Client: My target is a bacterial hexapeptide-repeat transferase: MHLSTGPEGRLVLGERVFLNSGVVVSAQRSIEIGDDCKIGDMTALYDSNFHQIEEGAEVGVAPVRLGRNVWLGRGVVVLPGVTIGDHSVVGAGSVVTAAIPPGVLAAGNPARVLRPLRCSEAFRRR
My starting binder is a nanobody: QVQLVESGGGLVQAGGSLRLSCAASGFTVRNYDMYWYRQAPGKEREWVAAITRGSGETEYADSVKGRFTISRDNAKNTVYLQMNSLKPEDTAVYYCYVAVGREYWGQGTQVTVSA

A model of the two together, with the target as the first chain:
Amino acid sequence: MHLSTGPEGRLVLGERVFLNSGVVVSAQRSIEIGDDCKIGDMTALYDSNFHQIEEGAEVGVAPVRLGRNVWLGRGVVVLPGVTIGDHSVVGAGSVVTAAIPPGVLAAGNPARVLRPLRCSEAFRRR
Amino acid sequence: QVQLVESGGGLVQAGGSLRLSCAASGFTVRNYDMYWYRQAPGKEREWVAAITRGSGETEYADSVKGRFTISRDNAKNTVYLQMNSLKPEDTAVYYCYVAVGREYWGQGTQVTVSA
Repeated sequence: MHLSTGPEGRLVLGERVFLNSGVVVSAQRSIEIGDDCKIGDMTALYDSNFHQIEEGAEVGVAPVRLGRNVWLGRGVVVLPGVTIGDHSVVGAGSVVTAAIPPGVLAAGNPARVLRPLRCSEAFRRR
Repeated sequence: QVQLVESGGGLVQAGGSLRLSCAASGFTVRNYDMYWYRQAPGKEREWVAAITRGSGETEYADSVKGRFTISRDNAKNTVYLQMNSLKPEDTAVYYCYVAVGREYWGQGTQVTVSA
């Protein structure tokens, strides 16, 4: 796994966070990962696009935040500005371009909510 | 500052209809995915419906598919939940939700469906 920050970047990991093989977390501004998250192998979290998308545009930079007990499947890509709510699961291979609300299963490219999950506030994934 | 204010709840007989409103301020609803949740007595808050930013694609929990419709009016910066064919099990406090940097919830509006 590769954890990195830019000169002004902030990376905060909660307690009992599991980062599998090949995970990349690159914080140019701010990435926060809440307690009890499980991040599947080869998943990438970026809070910066690093480059202008077109002439006259600024480089997109916006914080990324994962709540508590979030499970990201293998090969997920989380884009700048995304918040993922508590207890949610993102299916393998998904591209998360917008916020995922709490307590849901989401998947796809771009990821969409598929269904609610049965999660009490105390539930933690093994 | 971001605010969400739900309204339109009330008491209705089974089989009836209600339309909930979520008036938003501090952000433009068209630019963000918007969601309805509900919480029945003694239960956890659960997702009900979603409308995506931009194109406005919608998704629903299986328990409400075909009966509930989420929509938005960008000019009024408001999201709606049309609830038809209401059942006693739809009784809950209904919440509007958005993430704009961080999570925001409205105060909720009570819906009570009598047998």
What does the site look like?

Consultant: Everything here, structures and outcomes alike, is computed rather than measured. Numbering runs sequentially along each chain, without an antibody scheme.

The site includes a target loop carrying T97, A98, A99, P101 and P102, strand residues V104, R112, V113, R115 and P116, and a loop around S120. Binder Y35, Y37, Y97 and W105 gather around P101 and P102, while binder W47 lies across V104, V113, R115 and P116. Binder E57 forms a salt bridge with target R112.

Client: Could you check whether R102D gives the target a stronger partner than the starting design?

Consultant: No, a much weaker one is predicted. Binder R102, in CDR3, has no stable target contact, yet with aspartate the nanobody finds no reliable placement. The swap reverses a charge, but the contacts don't explain the loss.

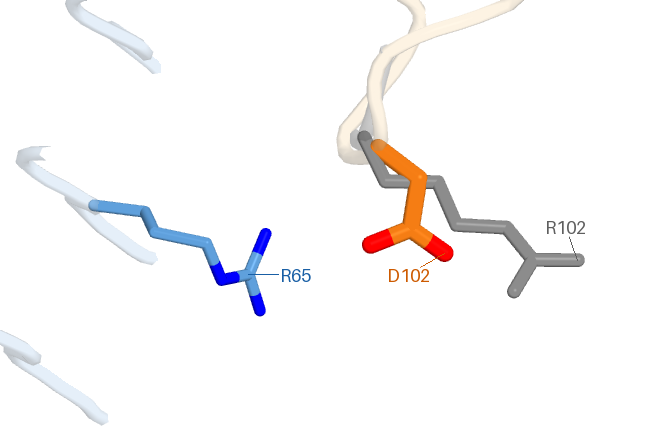
R102D near target R65, overlaid on the earlier pose, with the old side chain gray, the new one orange and target residues blue. Dashes in these pictures mark polar contacts in a single prediction; a bond that most other predictions lack is treated as absent in the text.

Client: Should E59F go into the affinity-maturation round?

Consultant: No; it is predicted to undermine binding. Binder E59, in CDR2, only grazes target V113, and the phenylalanine variant has no dependable pose. An acid may suit the neighborhood of target R112 better than a greasy ring.

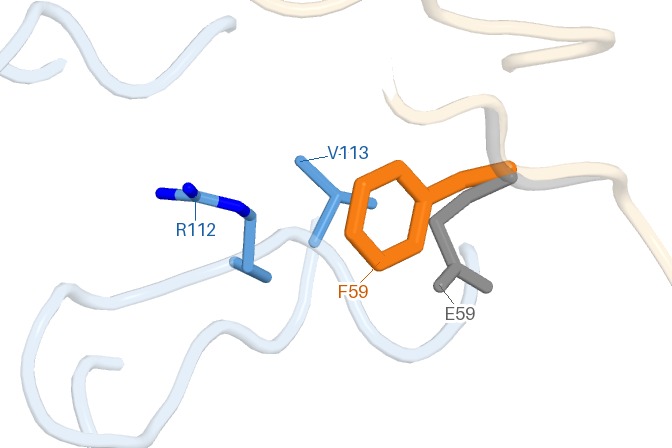
E59F with target R112 and V113, overlaid on the earlier pose.

Client: I need a binder at least as good as the running best. Does Y35H/T52S/A99V clear that bar?

Consultant: Yes, it is predicted to surpass it by far, and becomes the running best. In CDR1, H35 keeps the tyrosine's contact with target P101, but gives up V113 and a hydrogen bond to the target A99 backbone. In CDR2, S52 loses threonine's contact with target R112, while binder E59 gains a salt bridge to that arginine. In CDR3, V99 rests against target A99, which the alanine only brushed. Smaller residues may let the charges pair up, but this design can't apportion credit among the swaps.

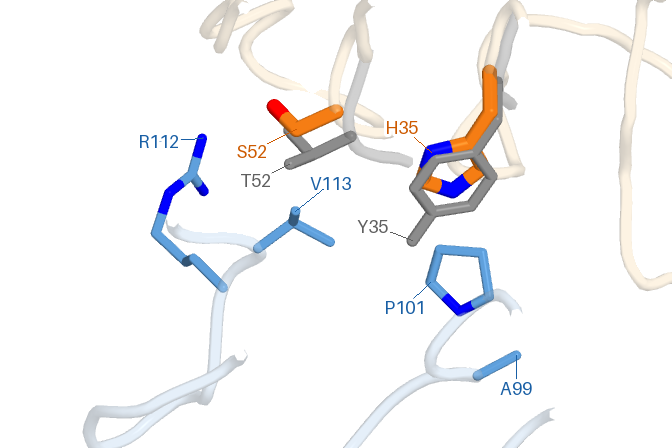
Y35H and T52S with target A99, P101, R112 and V113.

Client: Does Y97A give the target a stronger partner than the running best?

Consultant: No, a far weaker one is expected. Binder Y97, in CDR3, lies against target P101 and P102, and with alanine no convincing complex forms. Aromatic faces stack well on proline rings, and a methyl group probably leaves them uncovered.

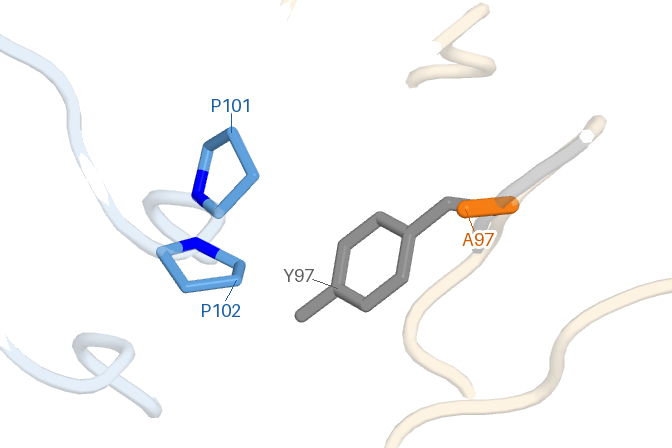
Y97A with target P101 and P102.

Client: Should Y97F go into the maturation round?

Consultant: Yes; it seems to boost predicted binding, so it joins the running best. Binder F97 touches the same two target prolines as the tyrosine. Only the hydroxyl is gone, which suggests this nonpolar spot favors a ring with no polar tip to bury.

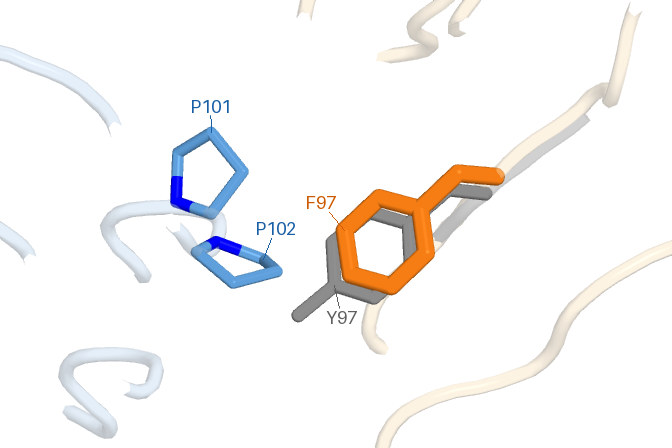
Y97F with target P101 and P102.

Client: Does H35Y/S55L/F97Y at least match the running best?

Consultant: No, it is predicted to fall far short. Binder Y35 still meets target P101, Y97 still meets both prolines, and CDR2 position 55 makes no lasting contact as serine or leucine. Restoring the hydroxyl at 97 probably costs something, but the contacts don't account for so large a drop.

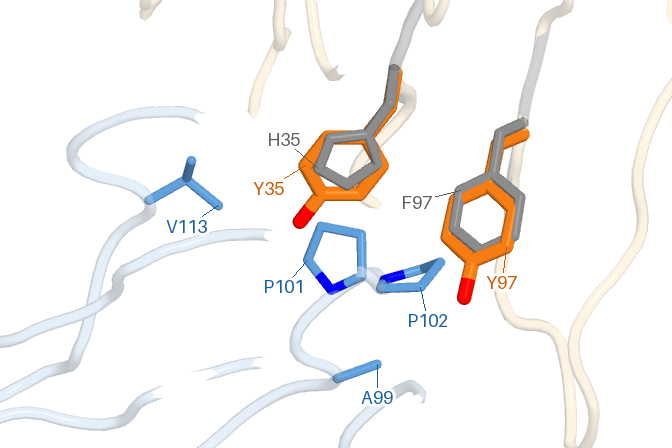
F97Y and H35Y with target A99, P101, P102 and V113.

Client: Could you check whether F97W makes a stronger partner?

Consultant: No, the prediction is a much weaker one. Binder W97 keeps target P101 and P102 and also reaches target A99, so more contact need not mean a better fit. The bulkier indole, with its polar NH, may sit less comfortably than a plain phenyl ring.

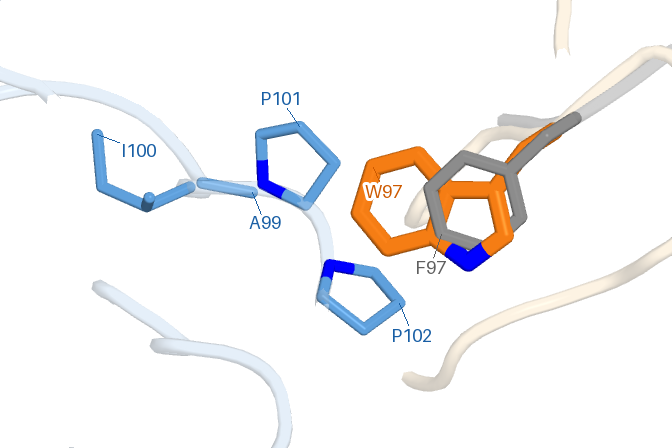
F97W with target A99, I100, P101 and P102.

Client: Should H35Y alone go into the round?

Consultant: No; it appears to undermine predicted binding badly. Either residue touches target P101, but with tyrosine the salt bridge between binder E59 and target R112 disappears. This isolates histidine as important in the running best. Perhaps the larger ring shifts the nanobody enough to separate those charges.

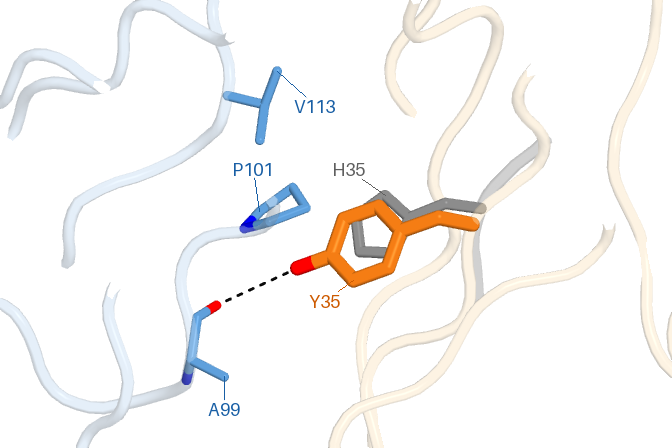
H35Y with target A99, P101 and V113.

Client: Is the E103Y variant at least as good as the running best?

Consultant: No, its modelled binding falls well short. Binder E103, in CDR3, skims target R65, G85 and P102, whereas tyrosine settles against G85. Even a loose attraction between the acid and R65 may be worth more than that new contact.

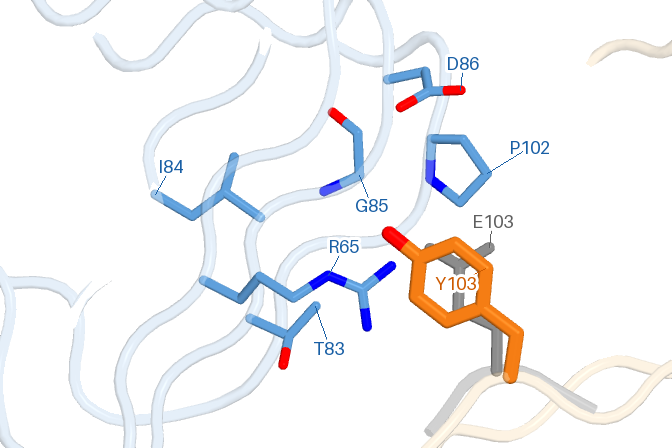
E103Y with target R65, T83, I84, G85, D86 and P102.

Client: Would D33L/R53Y/F97Y give the target a stronger partner?

Consultant: No, a far weaker one is predicted. In the running best, binder D33 in CDR1 lightly touches target A98 and A99, R53 in CDR2 brushes target T97 and A98, and F97 covers the prolines. The variant has no trustworthy pose. It trades two charges for bulky, uncharged groups and restores the less favored tyrosine, so I can't blame a single swap.

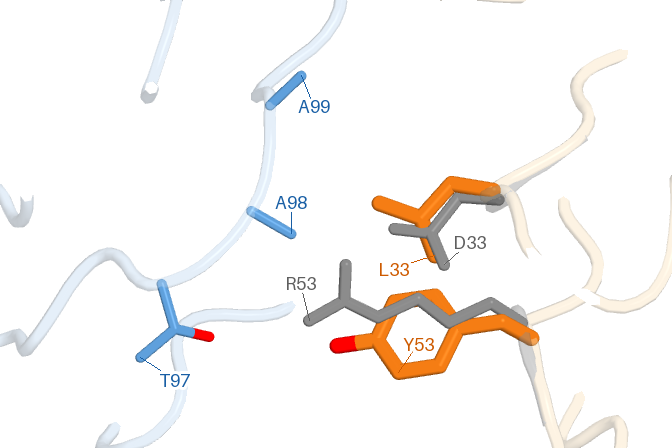
R53Y and D33L with target T97, A98 and A99, overlaid on the earlier pose.

Client: Does H35M/T58Y/E59V belong in the maturation round?

Consultant: No; it is expected to undermine binding severely, and no clear placement emerges. It replaces binder H35 at target P101, T58 at the fringe of target R112, and E59, which pairs with that arginine. Valine can't form the salt bridge, a plausible cause, though the other swaps may contribute.

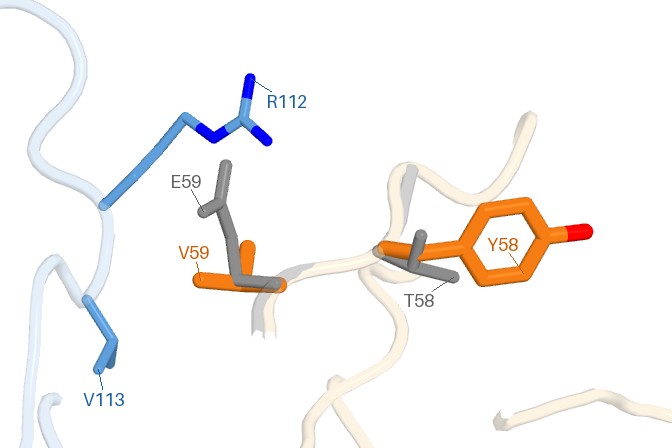
E59V and T58Y with target R112 and V113, overlaid on the earlier pose.

Client: With the running best as the bar, does R53S clear it?

Consultant: No, it is predicted to miss by a wide margin. Binder R53 makes only glancing contact with target T97 and A98, yet the serine variant fails to dock convincingly. The arginine's reach or charge may matter, though such light contacts leave the reason unclear.

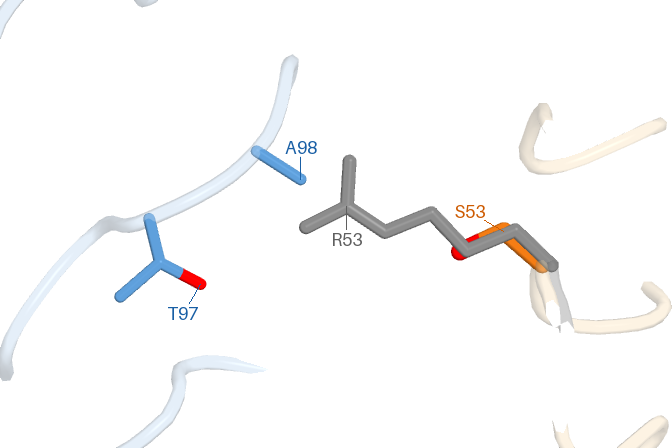
R53S with target T97 and A98, overlaid on the earlier pose.

Client: Could you check whether E57Q yields a stronger partner?

Consultant: No, a roughly equivalent one is predicted, so the running best keeps E57. That CDR2 glutamate lies against target R112 and forms a salt bridge, while glutamine offers a hydrogen bond instead. A neutral polar partner seems sufficient here, perhaps because binder E59 still supplies a negative charge.

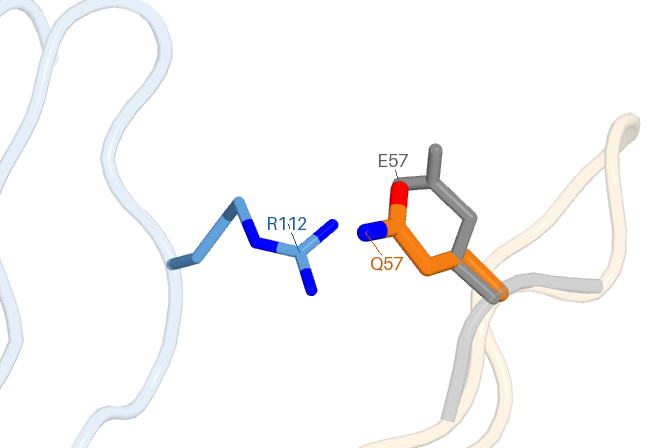
E57Q with target R112.

Client: Should E59Y go into the round?

Consultant: No; it seems to undermine predicted binding heavily. Binder E59 leans on target R112 and pairs with its charge. Tyrosine instead contacts target A99, I100, P101 and P102, with the nanobody in a different pose. Together with the phenylalanine and valine variants, this suggests the acid helps hold the binder in position.

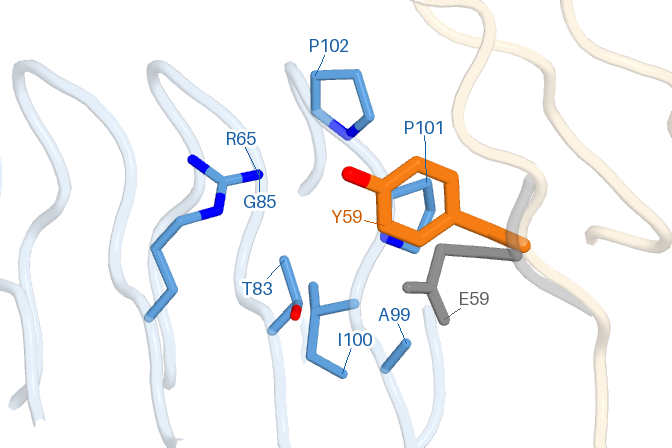
E59Y with target R65, T83, G85 and A99 through P102, with the old binder overlaid on the new pose.

Client: Does H35K at least equal the running best?

Consultant: No, it is predicted to fall far below it. Binder H35 sits against target P101, and with lysine no credible pose remains. A flexible, charged chain probably suits that nonpolar surface poorly. Given the tyrosine and methionine variants too, a compact ring appears to fit best.

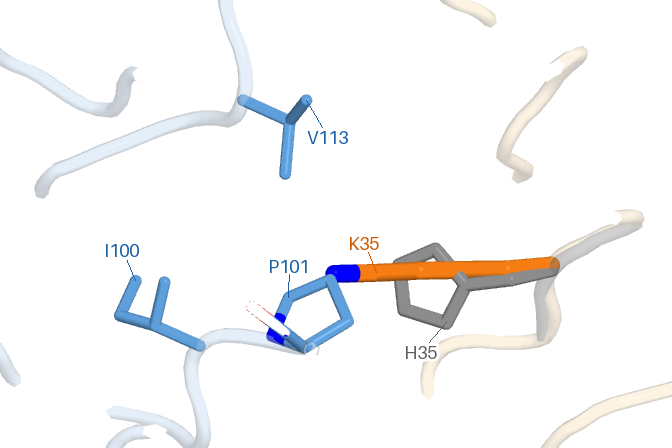
H35K with target I100, P101 and V113, overlaid on the earlier pose.

Client: Which design is best overall, and what does this target want?

Consultant: The best carries Y35H/T52S/Y97F/A99V, with a confidently modelled interface and far better predicted binding than the start.
Its sequence is: QVQLVESGGGLVQAGGSLRLSCAASGFTVRNYDMHWYRQAPGKEREWVAAISRGSGETEYADSVKGRFTISRDNAKNTVYLQMNSLKPEDTAVYYCFVVVGREYWGQGTQVTVSA

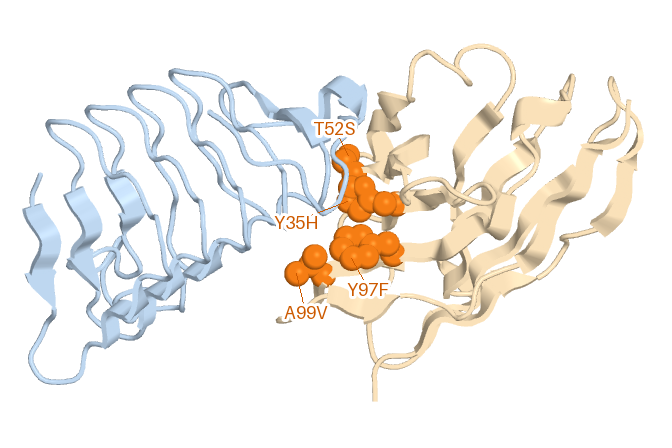
The whole final complex, with the target pale blue, the binder pale orange and side chains that differ from the start as orange spheres.

The predictions favor well-fitted rings around target P101 and P102: histidine at binder position 35 and phenylalanine at 97, alongside Y37 and W105. Y37 also hydrogen-bonds to the P102 backbone. Binder V99 offers a small nonpolar contact to target A99, though its contribution is never isolated. Framework W47 covers the target strand surface, A61 meets target P116 and E44 meets target S120, but no swap tests those three.

At target R112, the predictions favor glutamate at binder position 59, with either glutamate or glutamine at 57. They also favor keeping binder R53, R102 and E103, despite their faint or absent contacts. They argue against tyrosine or lysine at 35, against alanine, tyrosine or tryptophan at 97, and against trading the acid at 59 or 103 for an aromatic ring.